# Substitutions in a minibinder against an AlpA family regulator

The target was an AlpA family transcriptional regulator from Alphaproteobacteria.

Target sequence: MTEFSQPASAGTPEVCLPPHLRKPRLRRWEASEYLELVHGIQQSPATLAKKASTGGGPPYHKSVRSPLYPRDELDRWAVAYMGGLVRHSSDTGAAA

Starting binder: MNIIDIYKKYKGDKSLMFDAMVSLGMSYARLEEFENNGDVEISEKEYKAFEKVVEEIKAEEAQ

Modelled complex:
Amino acid sequence: MTEFSQPASAGTPEVCLPPHLRKPRLRRWEASEYLELVHGIQQSPATLAKKASTGGGPPYHKSVRSPLYPRDELDRWAVAYMGGLVRHSSDTGAAA
Amino acid sequence: MNIIDIYKKYKGDKSLMFDAMVSLGMSYARLEEFENNGDVEISEKEYKAFEKVVEEIKAEEAQ
Repeated sequence: MTEFSQPASAGTPEVCLPPHLRKPRLRRWEASEYLELVHGIQQSPATLAKKASTGGGPPYHKSVRSPLYPRDELDRWAVAYMGGLVRHSSDTGAAA
Repeated sequence: MNIIDIYKKYKGDKSLMFDAMVSLGMSYARLEEFENNGDVEISEKEYKAFEKVVEEIKAEEAQ
């Protein structure tokens, strides 16, 4: 019997994650790890910090000292970040 | 002095170290240096502020 199942939407089941990522909200370093592990997206913690200032990064809760990124928002952002599928390198993937 | 001395004190918790660096307003270049090398040089003034911020973050996490 497997305790593990794939949800219908994007994201990795929590039990497949390393223990420090097994939480509904992740700190910035953990969010960076999650995006790479689950979505194959390289967004360094410094890049996430920069986007938190300039905009365009994953949404997060401001805590007193550090941000908390909801894991489901990371999934949603990752899908948007990847954009549409293309068949040619000259295609931008718009509206695909 | 180097952030790695603090890092050892906190058992290599990169998430803790990084959040403290951002909270102190360290430049993106220094954040990237920490990401790439696991260390960054800090001033004595920064070191004192850093320890305070690290302890505050730990208190949040311990909730």

Every structure here was computed, so please take each effect on binding as a prediction, not a measurement.

## Ser15 to Asp, Tyr28 to Asn, Glu60 to Gln

With Ser15 to Asp, Tyr28 to Asn and Glu60 to Gln, predicted binding went down sharply from that of the starting binder, our working design. Binder Ser15 had grazed target Arg27, Trp29 and Glu30, Tyr28 had rested on target Ala49 and Lys50, and Glu60 had hydrogen-bonded to the target backbone at Val64 and Arg65. The mutant could not be placed reliably, and no single substitution could be blamed.

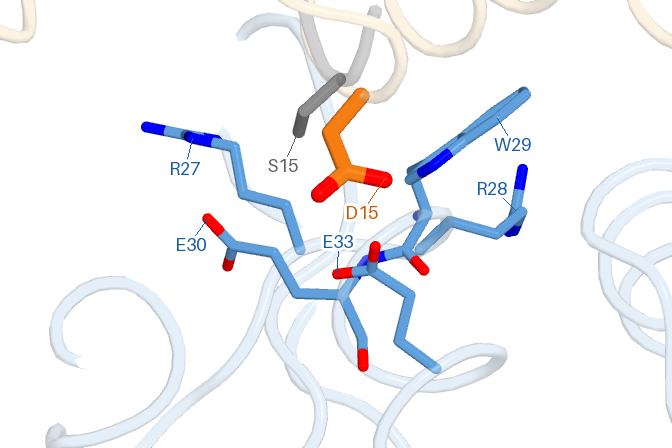
Ser15 to Asp, overlaid on the earlier pose near target Arg27, Trp29 and Glu30, with the old side chain gray, the new one orange and target residues blue. The close-ups each come from a single predicted structure, whose polar contacts are dashed; only those that persist from model to model count as bonds in the text.

## Tyr28 to Trp, Glu35 to Asn, Glu56 to Asn

Swapping in Tyr28 to Trp, Glu35 to Asn and Glu56 to Asn left a far weaker predicted binder, with no dependable pose. Binder Glu35 had hydrogen-bonded to the backbone of target Ala46, and Glu56 had formed a salt bridge with target Arg65. Shorter, neutral asparagines may have served neither role.

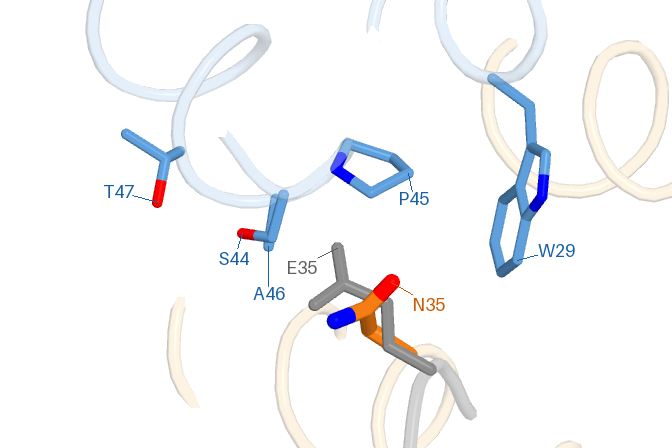
Glu35 to Asn beside target Ser44, Pro45 and Ala46.

## Glu35 to Phe, Glu56 to Asp, Glu61 to Trp

With Glu35 to Phe, Glu56 to Asp and Glu61 to Trp in place, the binder was predicted to underperform the working design. Its placement was uncertain, but phenylalanine could not supply Glu35's hydrogen bond, nor tryptophan Glu61's salt bridge to target Arg27.

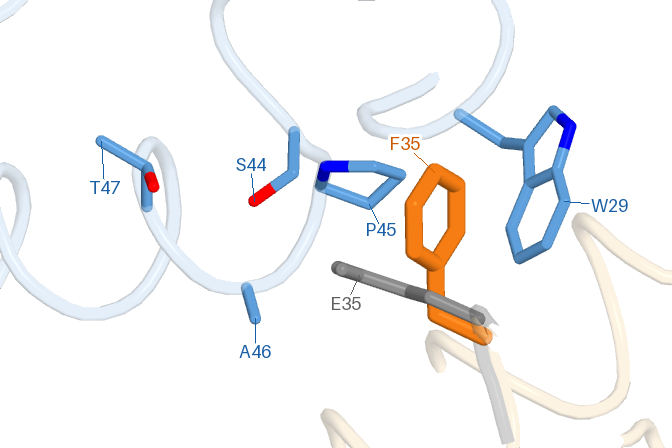
Glu35 to Phe near target Trp29, Pro45 and Ala46.

## Leu31 to Asn, Glu35 to Met, Glu56 to Trp

Predicted binding by the mutant with Leu31 to Asn, Glu35 to Met and Glu56 to Trp trailed far behind the working design's. Binder Leu31, in helix 3, had only brushed target Ala46 and Ala49. Losing the glutamates' polar contacts may have mattered, though no trustworthy complex emerged to show it.

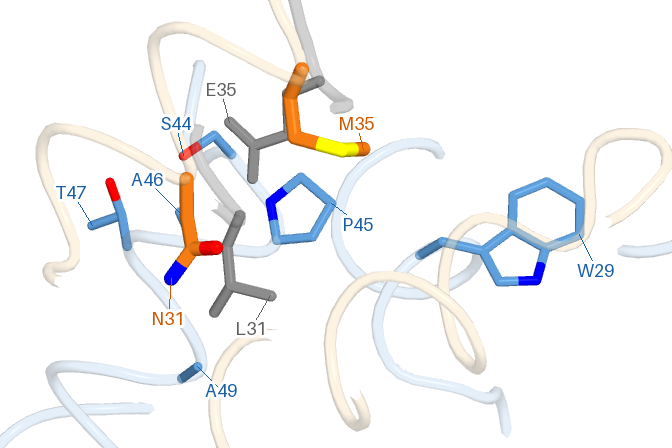
Glu35 to Met and Leu31 to Asn near target Pro45, Ala46 and Ala49.

## Phe18 to Tyr

Judged against the working design, Phe18 to Tyr conferred greatly diminished predicted binding. Binder Phe18, in helix 2, had nestled against target Arg28, Trp29, Pro45 and Ala46. One added hydroxyl left the pose unresolved, suggesting that this patch had little room for it or no polar partner to offer.

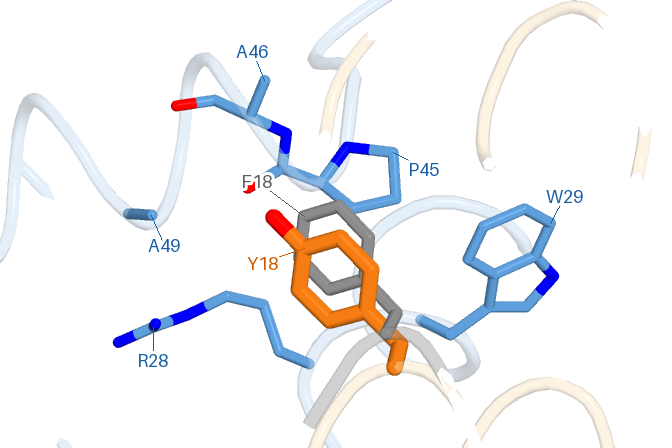
Phe18 to Tyr among target Arg28, Trp29, Pro45 and Ala46.

## Ser15 to Ile

The Ser15 to Ile mutant was predicted to engage the target far less strongly than the working design did. The small serine in helix 2 had merely skirted target Arg27, Trp29 and Glu30. A bulkier, nonpolar isoleucine perhaps crowded that edge, but there was no reliable pose to check.

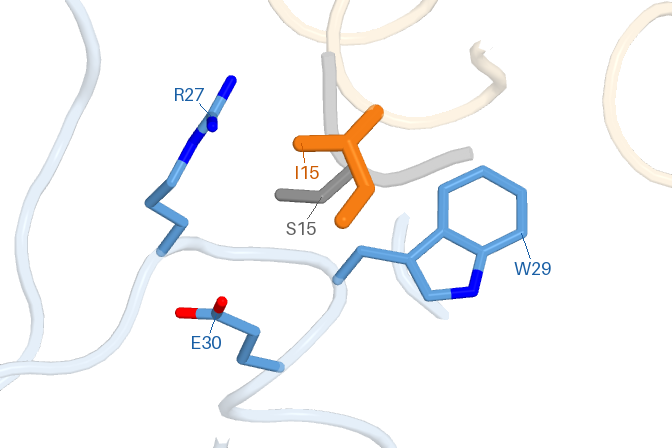
Ser15 to Ile beside target Arg27, Trp29 and Glu30.

## Glu35 to Lys, Ile57 to Glu, Glu60 to Asp

With Glu35 to Lys, Ile57 to Glu and Glu60 to Asp, computed binding fell steeply. Binder Ile57, in helix 4, had leaned on target Arg65. The new contacts were unclear, but that packing, the hydrogen-bond acceptor at binder position 35 and the reach of Glu60 were all plausible casualties.

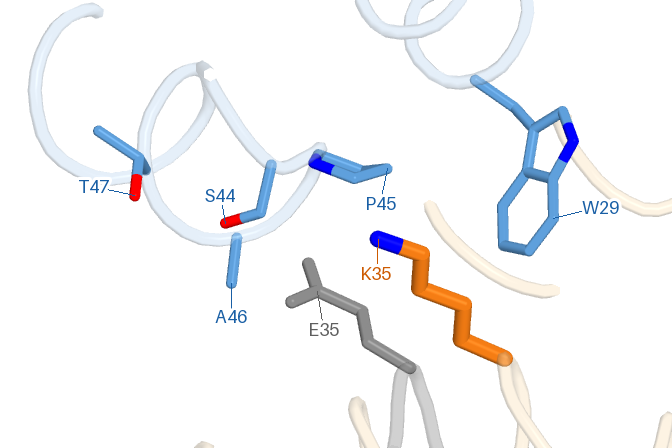
Glu35 to Lys near target Ser44, Pro45 and Ala46.

## Phe18 to Leu

Swapping Phe18 to Leu left a much weaker binder in the prediction, without a settled pose. Leucine kept the hydrophobic character but gave up the flat ring, so the patch around target Trp29 and Pro45 seemed to care about shape as well.

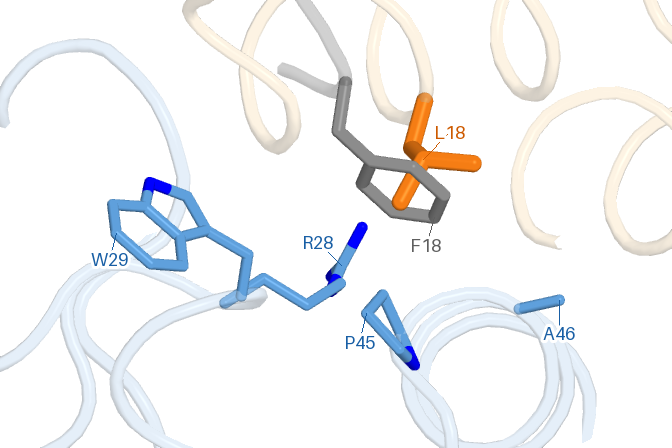
Phe18 to Leu among target Arg28, Trp29, Pro45 and Ala46.

## Phe18 to Met, Tyr28 to Trp, Phe34 to Val

Carrying Phe18 to Met, Tyr28 to Trp and Phe34 to Val, the binder was predicted to underperform the working design by a wide margin. Binder Phe18 and Phe34 had both lain against target Trp29. Removing their rings, or enlarging the ring at binder position 28, could explain why no convincing complex appeared.

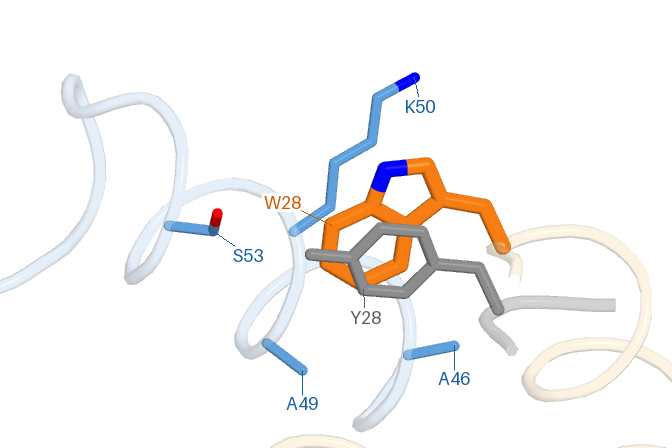
Tyr28 to Trp near target Ala49, Lys50 and Ser53.

## Leu31 to Met

Modelled binding by the Leu31 to Met mutant resembled that of the working design. Methionine settled against target Ala46, which leucine had only brushed, while binder Glu60 lost its hydrogen bond to the backbone of target Val64. Gain and loss may have cancelled, and the substitution was not kept.

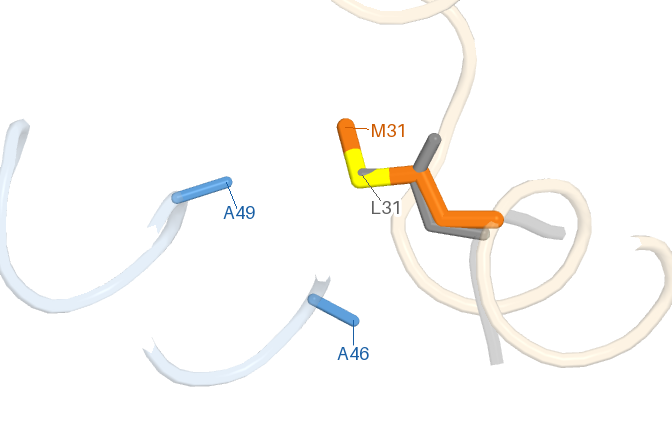
Leu31 to Met beside target Ala46 and Ala49.

## Ser15 to Asp, Phe18 to Leu, Ser23 to Glu

Against the working design, still the starting sequence, Ser15 to Asp, Phe18 to Leu and Ser23 to Glu conferred much poorer predicted binding. Binder Ser23 had scarcely reached target Arg65, and the mutant's own contacts were uncertain. Phe18 to Leu had already been costly alone, so it may have sufficed here.

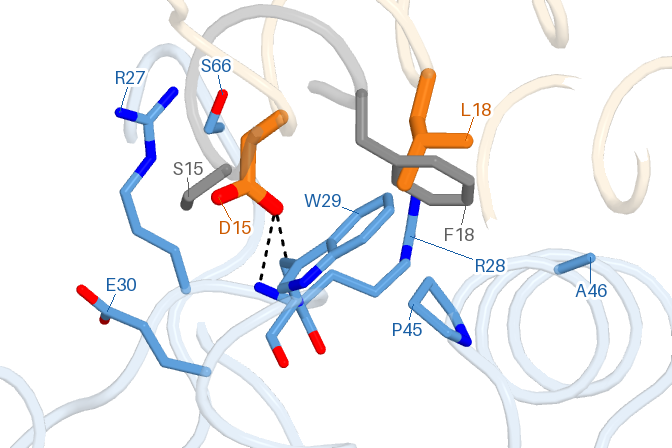
Phe18 to Leu and Ser15 to Asp near target Arg27, Trp29 and Pro45.

## Ser15 to Thr, Val22 to Asp, Glu61 to Arg

The mutant with Ser15 to Thr, Val22 to Asp and Glu61 to Arg was predicted to engage the target far more strongly than the working design did. All three substitutions were carried into the new working design.

Binder Val22 had hardly met target Arg28 and Ala49, whereas Asp22 formed a salt bridge with Arg28 and sat against it and target Pro67. Thr15, with its extra methyl group, pressed on target Trp29. Arg61 gave up the salt bridge to target Arg27 and only grazed Trp29.

The binder also shifted. Its Asp19 gained a hydrogen bond to target Trp29, its Tyr28 reached target Ser53, and its Leu31 closed on target Ala46. In exchange, binder Lys14 stopped packing against Trp29, and Phe18 against target Arg28 and Ala46. The new charge pair was an attractive explanation, but no mutant isolated it.

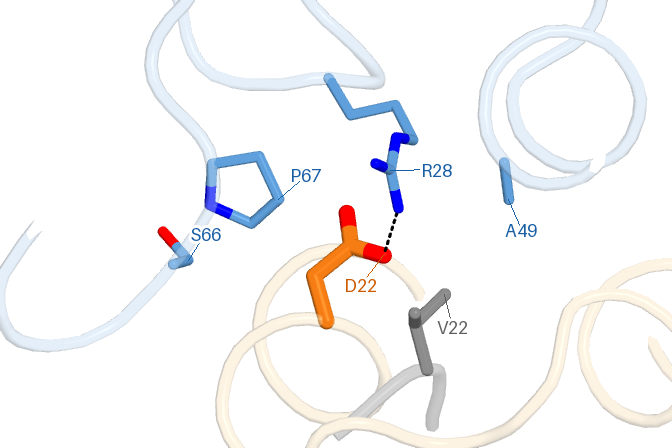
Val22 to Asp beside target Arg28 and Pro67.

## Thr15 to Ile, Leu31 to Gln, Glu60 to Leu

With Thr15 to Ile, Leu31 to Gln and Glu60 to Leu, predicted binding dropped far below the new working design's. No firm pose emerged. Isoleucine at binder position 15 had hurt before, glutamine put a polar group where leucine had met target Ala46, and Leu60 could not keep glutamate's salt bridge to target Arg65. Any of these might have contributed.

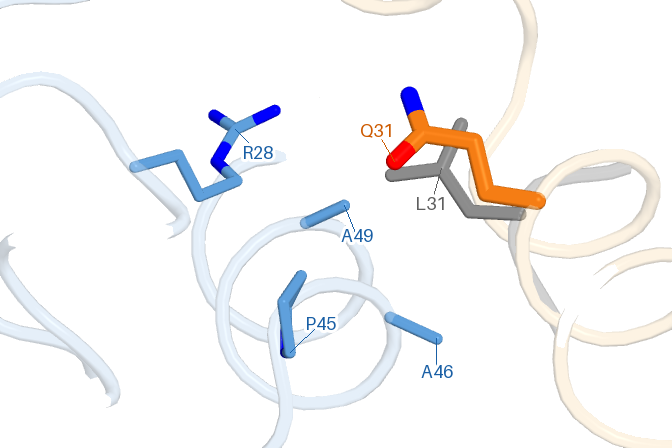
Leu31 to Gln, overlaid on the earlier pose near target Ala46 and Ala49.

## Thr15 to Ser, Tyr28 to Glu, Ile57 to Leu

Bringing in Thr15 to Ser, Tyr28 to Glu and Ile57 to Leu left a far weaker predicted binder. Ser15 still lay against target Trp29 and added a hydrogen bond to it, while Leu57, like isoleucine, only skimmed target Arg65. Binder Glu28 kept target Ala49 but lost tyrosine's packing against Lys50 and Ser53. That made the missing ring the likeliest cause, though not an isolated one.

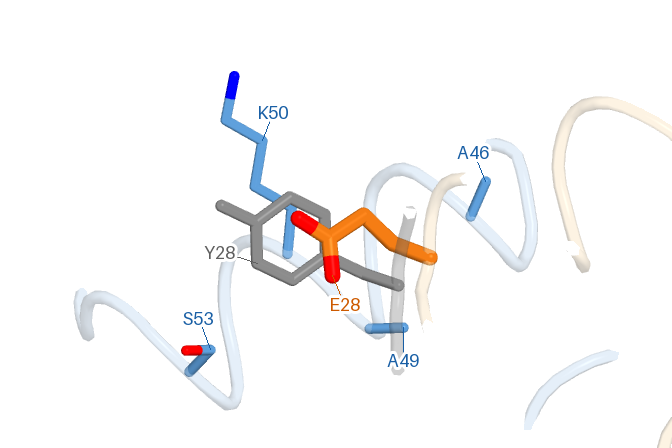
Tyr28 to Glu near target Ala49, Lys50 and Ser53.

## Thr15 to Leu, Phe18 to Trp, Asp22 to Gln

With Thr15 to Leu, Phe18 to Trp and Asp22 to Gln in place, the binder badly underperformed the working design in the prediction, and its position was uncertain. The larger side chains may have crowded target Trp29, and neutral glutamine could not preserve the salt bridge to target Arg28.

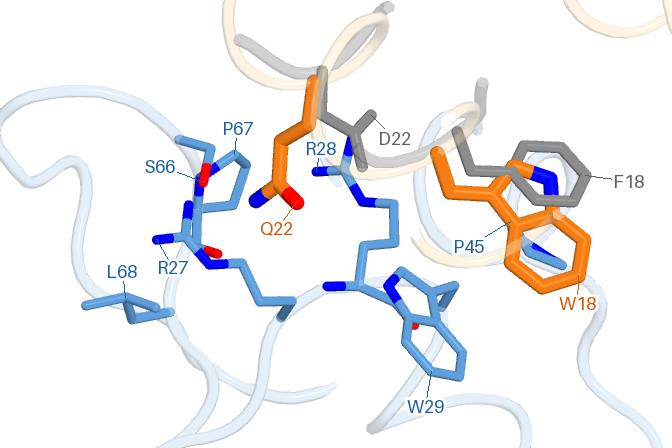
Asp22 to Gln and Phe18 to Trp, overlaid on the earlier pose near target Arg28, Trp29 and Pro67.

## Asp19 to Gly

Computed binding by the Asp19 to Gly mutant lagged far behind the working design's. Binder Asp19 had both hydrogen-bonded to target Trp29 and rested against it. Glycine removed that side chain and may also have loosened helix 2, either of which could account for the lack of a clear pose.

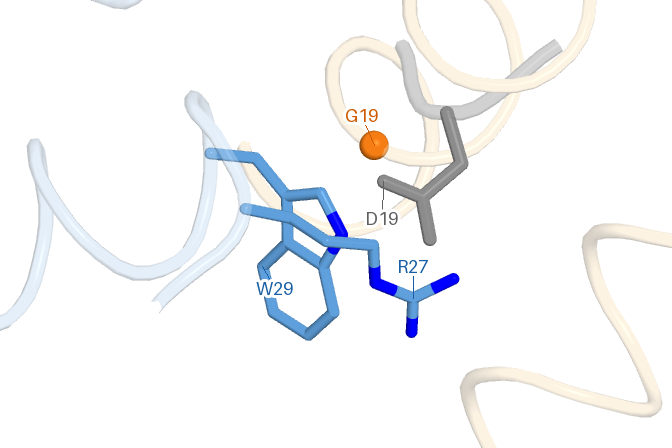
Asp19 to Gly beside target Arg27 and Trp29.

## Thr15 to Asp, Asp19 to Glu, Ser23 to Lys

Relative to the working design, Thr15 to Asp, Asp19 to Glu and Ser23 to Lys conferred sharply reduced predicted binding. Without a credible pose, the reasons remained guesses. The first two substitutions may have disturbed the fit around target Trp29, while lysine may have brought a like charge close to target Arg65.

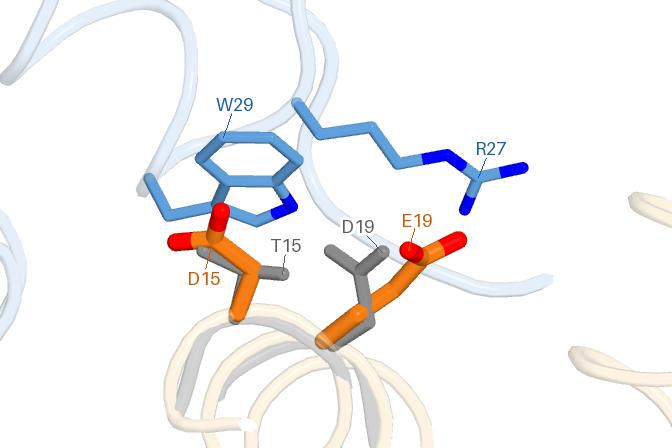
Asp19 to Glu and Thr15 to Asp, overlaid on the earlier pose near target Arg27 and Trp29.

## Tyr28 to His

The Tyr28 to His mutant was predicted to engage the target much less strongly than the working design did. Histidine stayed against target Ala49 and Lys50 but no longer packed against Ser53. This target helix apparently preferred tyrosine's longer, more hydrophobic side chain to a smaller, polar ring.

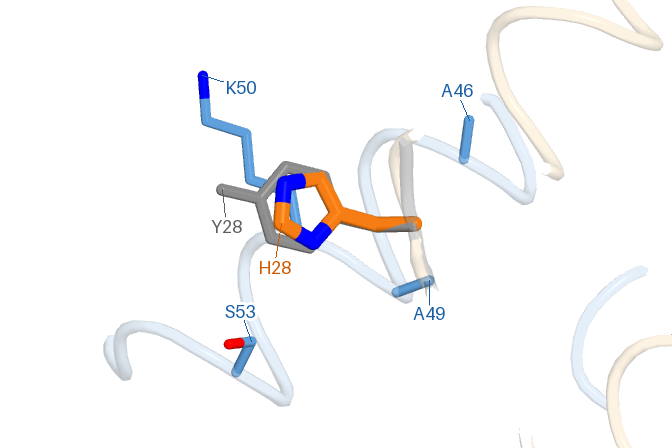
Tyr28 to His near target Ala49, Lys50 and Ser53.

## Glu56 to Met

With Glu56 to Met, predicted binding went up, and this mutant became the working design. In binder helix 4, glutamate's salt bridge with target Arg65 gave way to methionine packing against the same residue. Arginine offers a nonpolar stretch as well as a charge, and with binder Glu60 still pairing with that charge, the packing may have been worth more.

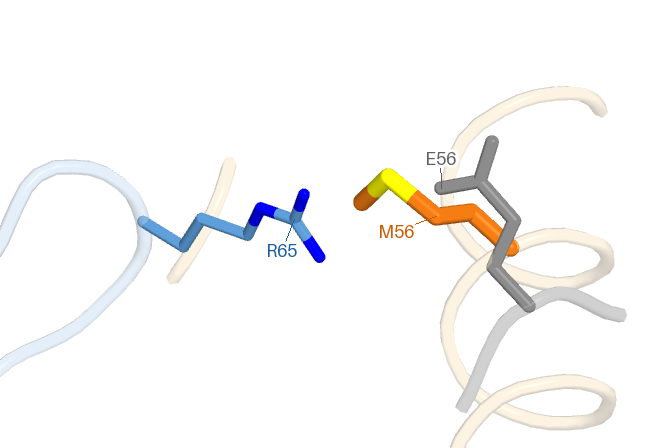
Glu56 to Met beside target Arg65.

## What the predictions favored

The best design combined Ser15 to Thr, Val22 to Asp, Glu56 to Met and Glu61 to Arg. Its interface was confidently modelled, and its predicted binding far exceeded that of the starting binder.

Final binder: MNIIDIYKKYKGDKTLMFDAMDSLGMSYARLEEFENNGDVEISEKEYKAFEKVVEMIKAERAQ

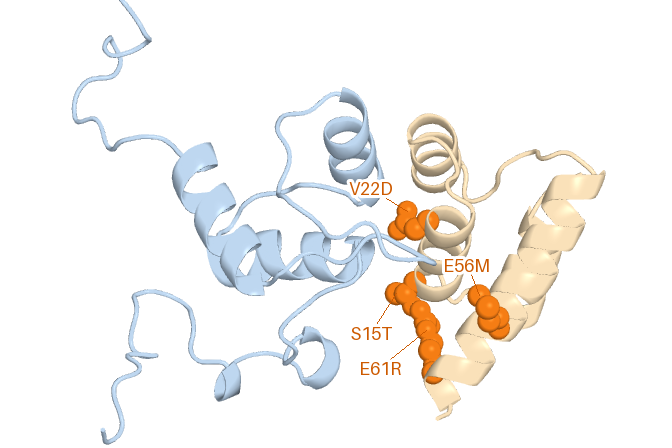
The final complex, with the target pale blue, the binder pale orange and side chains that differ from the start as orange spheres.

In binder helix 2, the predictions favored a close fit around target Trp29: a small threonine at 15, phenylalanine at 18, which also met target Pro45, and a hydrogen-bonding aspartate at 19. Aspartate at 22 paired with target Arg28, although its benefit was seen only alongside other substitutions.

In helix 3, they favored tyrosine at 28 along target Ala49, Lys50 and Ser53, and a hydrophobic side chain at 31 against target Ala46. Binder Glu35, never replaced on its own, hydrogen-bonded to target Ser44 and the Ala46 backbone. In helix 4, they favored meeting target Arg65 with packing from methionine at 56 and charge from glutamate at 60.

The clearest things to avoid in the binder, each predicted to be very costly alone, were isoleucine at 15, tyrosine or leucine at 18, glycine at 19 and histidine at 28.